Interviewer: How does the starting design, a 72-residue minibinder, sit on its target, the bacterial Tol-Pal system protein YbgF?

Target: MTGDANTDYNAAIALVKDASRQDDAMVAFQNFVKKYPDSTYQPNANYWLGQLNYNKGKKDDAAFYFASVGEELPEIAKSA

Starting design: MSSEEILDELLGSDAFFKVMQLLAIVSGASPENREYVRQMIPEAKEWLEEEESPLVRRVIEIFLRRAEKYIS

The two are predicted to dock like this:
């Protein structure tokens, strides 16, 4: 039922590297951040969600995810 | 500058997207990308010299500080 975080993250990365699978990548990263809230890959997954939402023209969603990259970096979020 | 203007400035910069990816890497606990980050430090310094936006420049500077710790 639950998968390994490394395995699921790498699967999402493979999807995001495929230009024809960007929608699948978005779903995979969305599922990842919900499924593995303690993963050290949370900043990386939030970056990709930011990039993917920006590519679809969803600037507010992109900004939300990019700000979530800096949860351990309050000064970056404060700057933005 | 309004919040929307700040966001548009950041999202309009290619350097912002590149450095945000690198910042996400060095903000994680995993060290598996040390060689990639080490290779990207000189590139980020060049981006800093060329970048005119104070907001984007600050993001690059934060990455450079954290990257030294991450690769050490």
């Amino acid at each position: 039922m639950t998968g390994d975080a490394n395995t699921d993250y790498n699967a999402a990365i493979a999807l995001v590297k495929d230009a024809s699978r960007q929608d699948d990548a978005m779903v995979a990263f969305q599922n990842f951040v919900k499924k593995y809230p303690d993963s050290t890959y949370q900043p990386n997954a939030n970056y990709w969600l930011g990039q993917l939402n920006y590519n679809k023209g969803k600037k507010d969603d992109a900004a939300f995810y990019f700000a979530s990259v800096g949860e351990e970096l309050p000064e970056i979020a404060k700057s933005a | 500058m309004s919040s929307e203007e700040i966001l548009d400035e950041l999202l309009g910069s290619d350097a912002f997207f590149k450095v945000m990816q690198l910042l996400a890497i060095v903000s994680g606990a995993s060290p598996e990308n040390r060689e990639y980050v080490r290779q990207m430090i000189p590139e980020a310094k060049e981006w800093l010299e060329e970048e005119e936006s104070p907001l984007v420049r600050r993001v690059i500077e934060i990455f450079l500080r954290r990257a030294e710790k991450y690769i050490s």

Designer: Every structure and outcome here is predicted, not measured. The binder's first helix lays Leu7 against target Ala63 and Leu11 against target Tyr54, Lys59 and Phe66, while Asp8 forms a salt bridge with that lysine. Its second helix gathers Phe16, Phe17 and Met20 around target Phe66 and runs on toward target Pro43. Its fourth helix reaches target Ile76.

Interviewer: Does S27K make it a better or a worse binder?

Designer: Better, by prediction. Ser27, in the binder's second helix, touches only target Pro43. Lysine keeps that contact, reaches target Gly70 and forms a salt bridge with target Glu72, so its length and charge probably both help. This variant becomes the current lead.

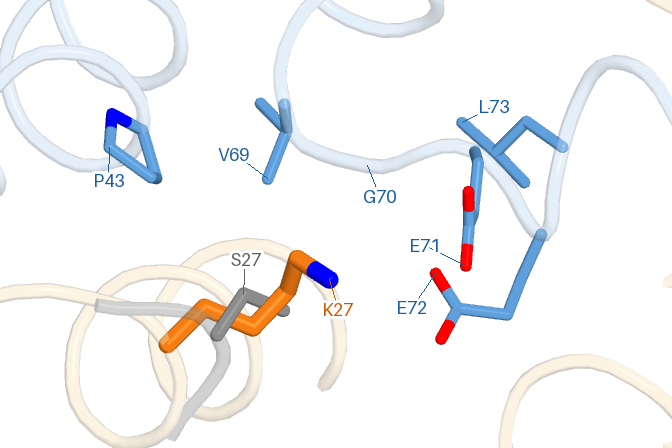
S27K near target Pro43, Gly70 and Glu72, with the old side chain gray, the new one orange and target residues blue. The close-ups each come from a single predicted structure, whose polar contacts are dashed; some don't hold up in repeat predictions, and the text doesn't count them.

Interviewer: Does I62R weaken binding?

Designer: Yes, predicted binding is weaker. Ile62, in the binder's fourth helix, rests against target Glu72 and Ile76. Arginine keeps only Ile76 and forms no salt bridge, while binder Met20, Ala29 and Arg58 lose contacts. A compact hydrophobic side chain seems to fit better, so Ile62 stays.

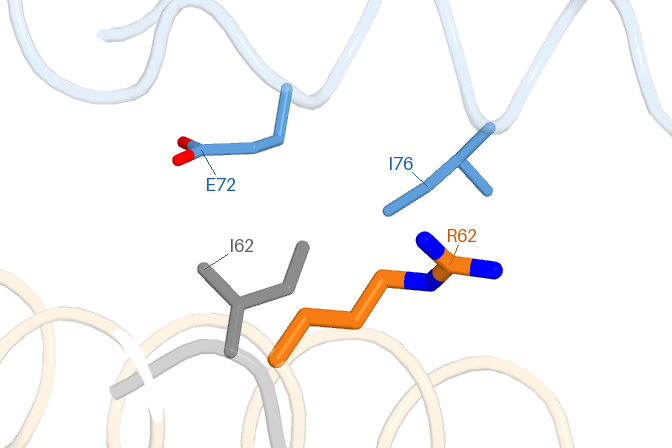
I62R beside target Glu72 and Ile76.

Interviewer: Does F17Y cost us anything?

Designer: Yes, a great deal of predicted binding. Binder Phe17 lies against target Tyr54 and Phe66, and with tyrosine the binder cannot be placed reliably. The added hydroxyl may be hard to bury there.

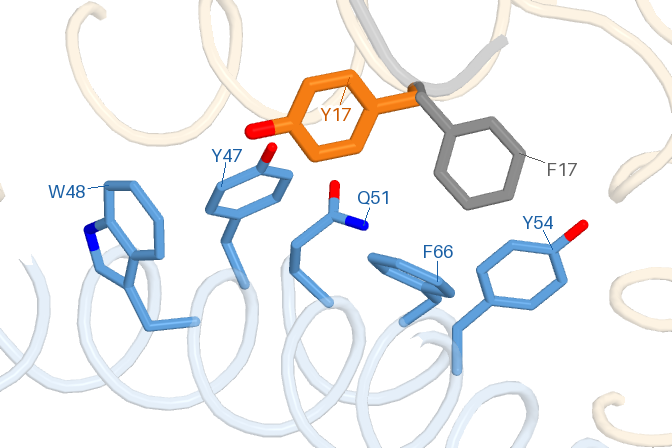
F17Y laid onto the earlier design's pose, near target Gln51, Tyr54 and Phe66.

Interviewer: Does L11Q render the binder less effective?

Designer: Far less effective, as modelled. Binder Leu11 nestles among target Tyr54, Lys59 and Phe66, whereas the glutamine variant has no dependable pose. A polar amide probably suits that greasy patch poorly.

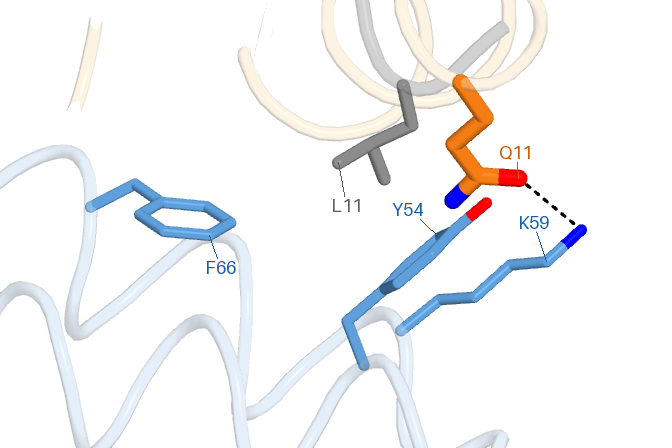
L11Q among target Tyr54, Lys59 and Phe66.

Interviewer: Is D14E/F17P better or worse?

Designer: Worse in the prediction, with no trustworthy placement. Binder Asp14 has no steady target contact to lose. Proline removes the ring facing target Tyr54 and Phe66 and may distort the second helix, though the two changes cannot be judged separately.

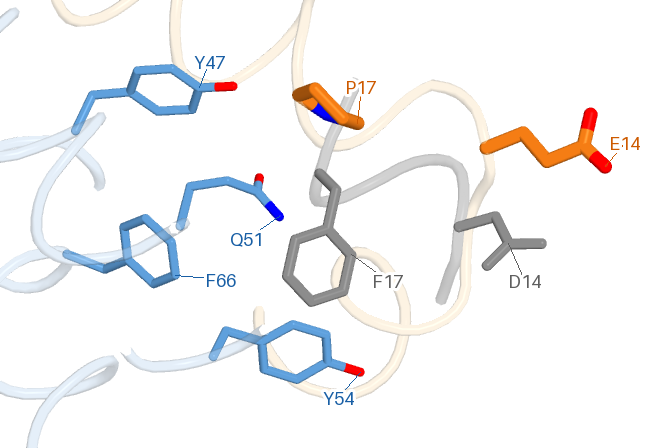
D14E/F17P with target Tyr47, Gln51, Tyr54 and Phe66.

Interviewer: Would R66K make a weaker binder?

Designer: Stronger, in fact, as computed. In the binder's fourth helix, arginine and lysine both touch target Glu72 and pair with its charge, while binder Met20 loses target Leu73. The contacts don't explain the gain, but R66K joins the current lead.

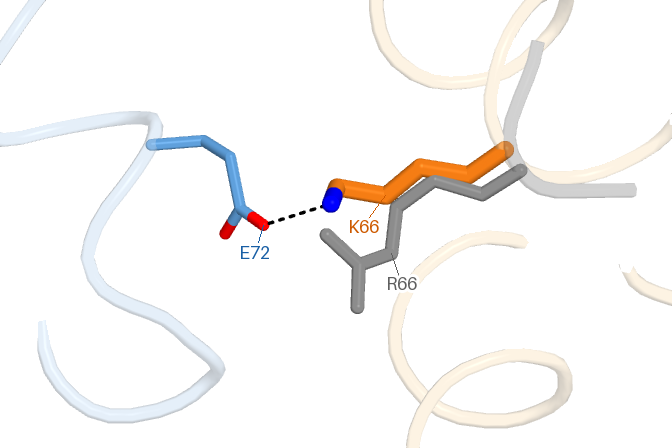
R66K beside target Glu72.

Interviewer: Is there a cost to L55K?

Designer: Yes, a large predicted loss. Leu55, in the binder's fourth helix, only grazes target Ile76 and Ala80, yet lysine leaves the pose uncertain. Such light contacts explain little, though charge may be unwelcome beside those nonpolar residues.

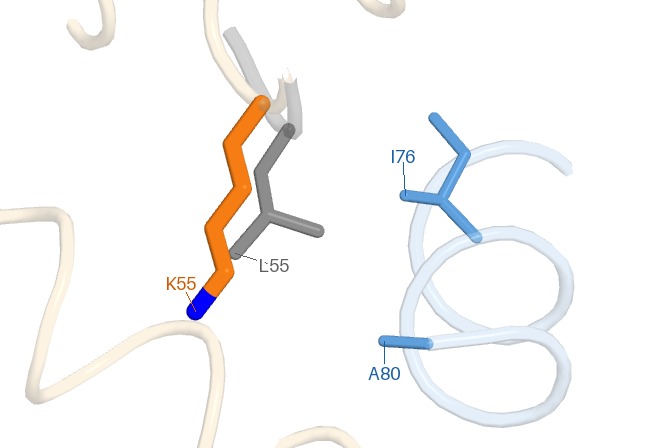
L55K laid onto the earlier design's pose, near target Ile76 and Ala80.

Interviewer: Is the binder less effective with F17I/L23A?

Designer: Yes, it is expected to be. Binder Ile17 keeps target Phe66 but loses Tyr54, and position 23 only brushes the target as either leucine or alanine. New contacts appear elsewhere, but binder Lys27 loses its salt bridge and Phe16 loses target Leu73. Neither change can take the blame alone, and neither is kept.

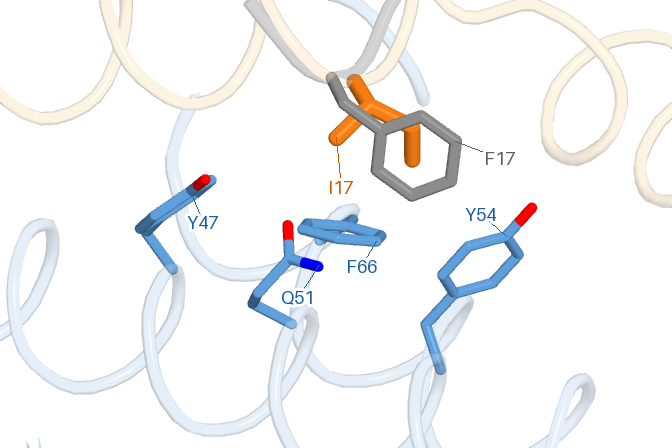
F17I near target Tyr47, Gln51, Tyr54 and Phe66.

Interviewer: Does L7P give a better or a worse binder?

Designer: Far worse, as modelled. Binder Leu7 touches target Lys59 and Ala63, and the proline variant finds no convincing pose. Proline lacks the backbone hydrogen that a helix uses for bonding, so it may disrupt the first helix as well as remove those contacts.

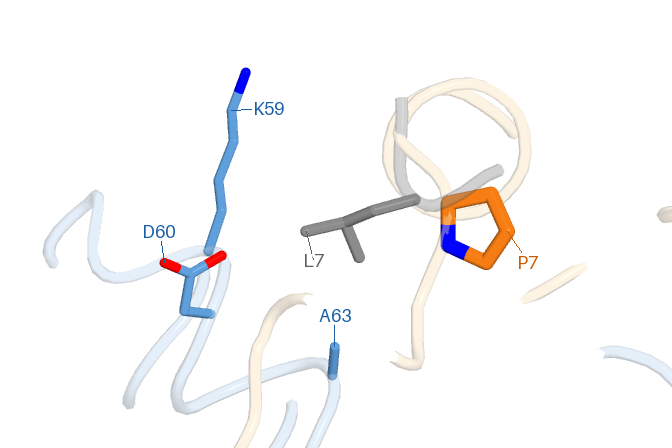
L7P laid onto the earlier design's pose, near target Lys59, Asp60 and Ala63.

Interviewer: Does F16I make a weaker binder?

Designer: Yes, much weaker in the prediction. Binder Phe16 spans target Phe66 and Leu73, and with isoleucine the placement is unreliable. A shorter, branched side chain probably cannot fill the ring's space.

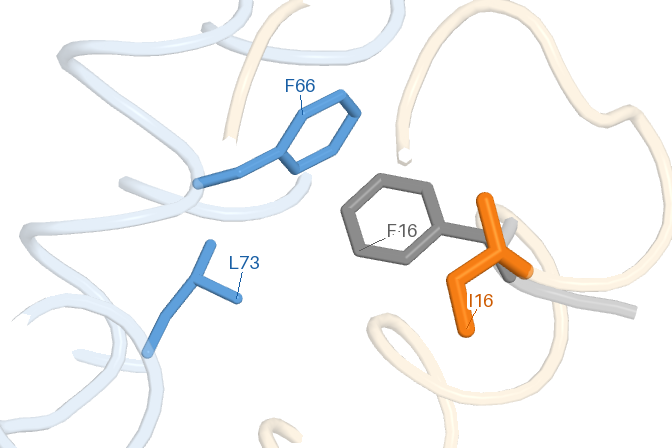
F16I laid onto the earlier design's pose, near target Phe66 and Leu73.

Interviewer: Does F17M/M40Q cost binding against the current lead?

Designer: Yes, binding is predicted to drop. Binder Met17 holds target Phe66 but loses Tyr54, the pose shifts, and binder Phe16 leaves target Phe66 and Leu73. Position 40, in the binder's third helix, has no steady target contact either way. Losing the ring is a plausible cause, but it isn't isolated here. Neither change is carried forward.

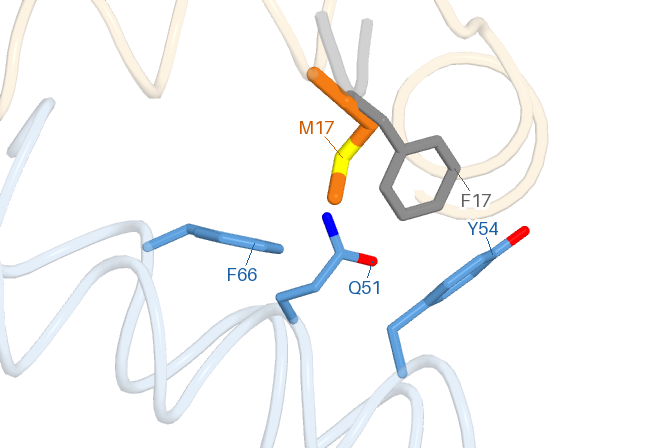
F17M near target Gln51, Tyr54 and Phe66.

Interviewer: Does L23Y/I25H render the binder less effective?

Designer: No, it is predicted to be far more effective. In the binder's second helix, Leu23 only skims target Val69, whereas Tyr23 lies against target Val69, Gly70 and Glu72 and hydrogen-bonds to that glutamate. Position 25 grazes target Asn44 before and after. Binder Ala24 and Phe63 gain contacts, Val59 trades target Ile76 for Leu73, and Lys27 loses its salt bridge. Tyrosine may fill unused space, but the credit belongs to the pair, which enters the current lead.

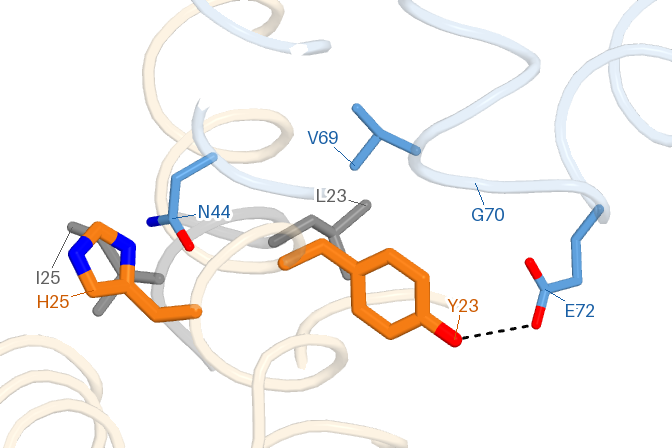
L23Y/I25H with target Asn44, Val69, Gly70 and Glu72.

Interviewer: Is A24I better or worse?

Designer: Far worse, as computed. Binder Ala24 sits against target Pro43 and Asn44, and isoleucine yields no credible pose. There is probably room only for something small.

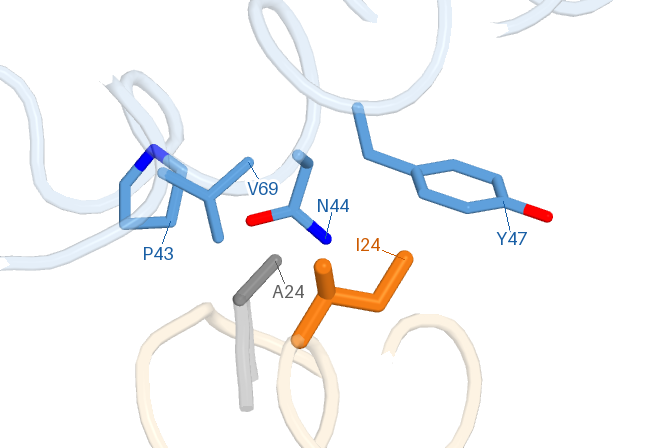
A24I near target Pro43, Asn44, Tyr47 and Val69.

Interviewer: Does Q21K weaken binding?

Designer: No, predicted binding is about equivalent. Either side chain leans on target Tyr47 from the second helix. Binder Lys27 gains a hydrogen bond to the backbone of target Val69, while binder Ala24 loses target Asn44. The current lead keeps Gln21.

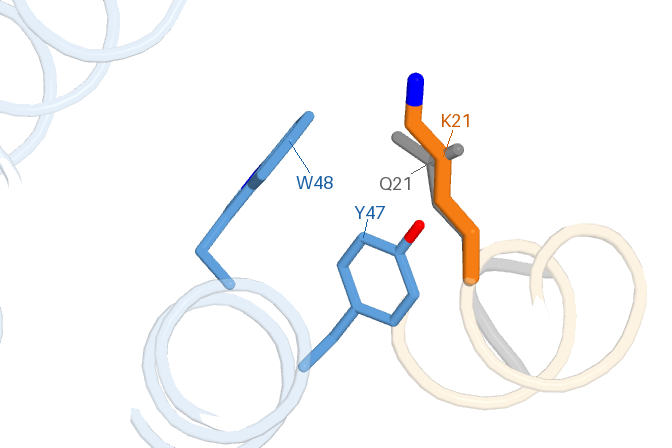
Q21K beside target Tyr47 and Trp48.

Interviewer: Does M1Q/G28N cost us anything?

Designer: No, it gains predicted binding. Gly28, ending the binder's second helix, hardly reaches target Thr40 and Pro43. Asparagine touches target Thr40 and Tyr41 and hydrogen-bonds to the Thr40 backbone and to target Asn44. Binder Lys27 gains a hydrogen bond to the target's Val69 backbone, while binder Tyr23 loses its own to Glu72. Binder position 1 has no steady contact either way, so the new amide at 28 is the likelier cause, though unproven. Both changes are carried forward.

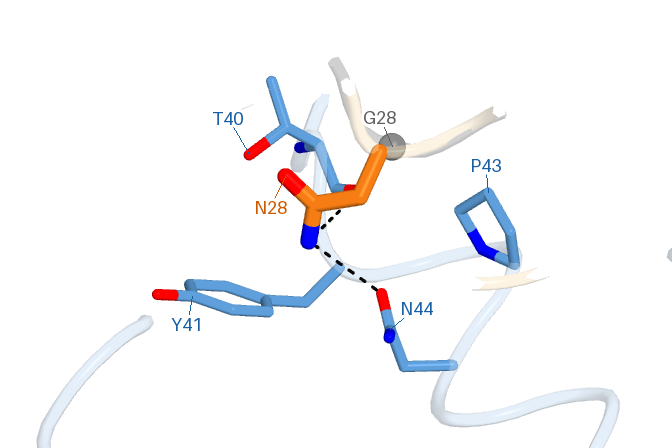
G28N with target Thr40, Tyr41, Pro43 and Asn44.

Interviewer: Is the binder less effective with F17L?

Designer: Yes, far less, by prediction. Binder Phe17 meets target Gln51, Tyr54 and Phe66, but leucine keeps only Phe66, and binder Phe16, Arg58 and Val59 lose contacts too. Being hydrophobic is apparently not enough here.

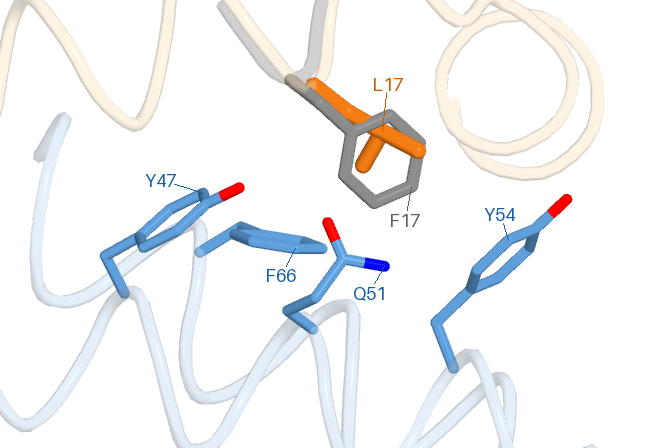
F17L near target Gln51, Tyr54 and Phe66.

Interviewer: Does F16T make it better or worse?

Designer: Much worse, as modelled. The binder's ring against target Phe66 and Leu73 is gone, and no reliable pose emerges. Like isoleucine, threonine branches near the backbone and probably lacks the reach.

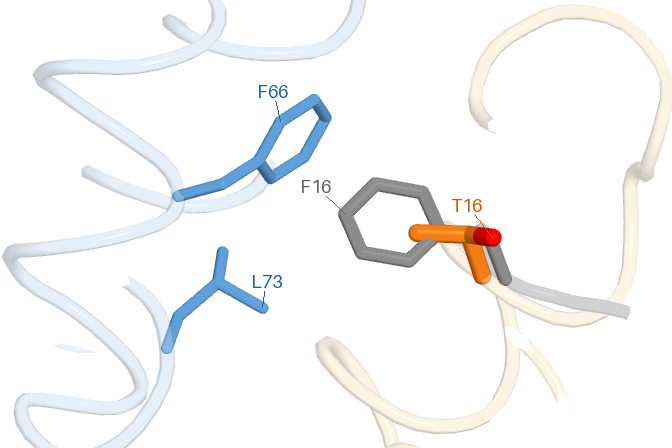
F16T laid onto the earlier design's pose, near target Phe66 and Leu73.

Interviewer: Which design is best overall?

Designer: The one carrying M1Q/L23Y/I25H/S27K/G28N/R66K. It is predicted to bind far better than the start, with a confidently modelled interface.

Final design: QSSEEILDELLGSDAFFKVMQLYAHVKNASPENREYVRQMIPEAKEWLEEEESPLVRRVIEIFLRKAEKYIS

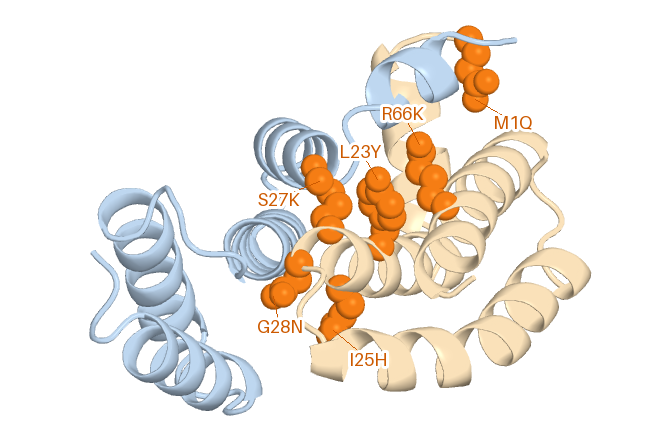
The whole final complex, with the target pale blue, the binder pale orange and side chains that differ from the start as orange spheres.

Interviewer: What does this target want from a binder?

Designer: The predictions favor a hydrophobic core of binder Leu11, Phe16, Phe17 and Met20 around target Phe66, flanked by binder Leu7. Phenylalanine beats every replacement tried at 16 and 17. Further along the binder, they favor a small Ala24 and side chains that reach polar partners: Lys27, Lys66 and, on the evidence of paired changes, Tyr23 and Asn28. Position 21 accepts glutamine or lysine. They disfavor proline in the contact helices, bulk at 24, and polar or charged replacements such as those tried for binder Leu11, Leu55 and Ile62.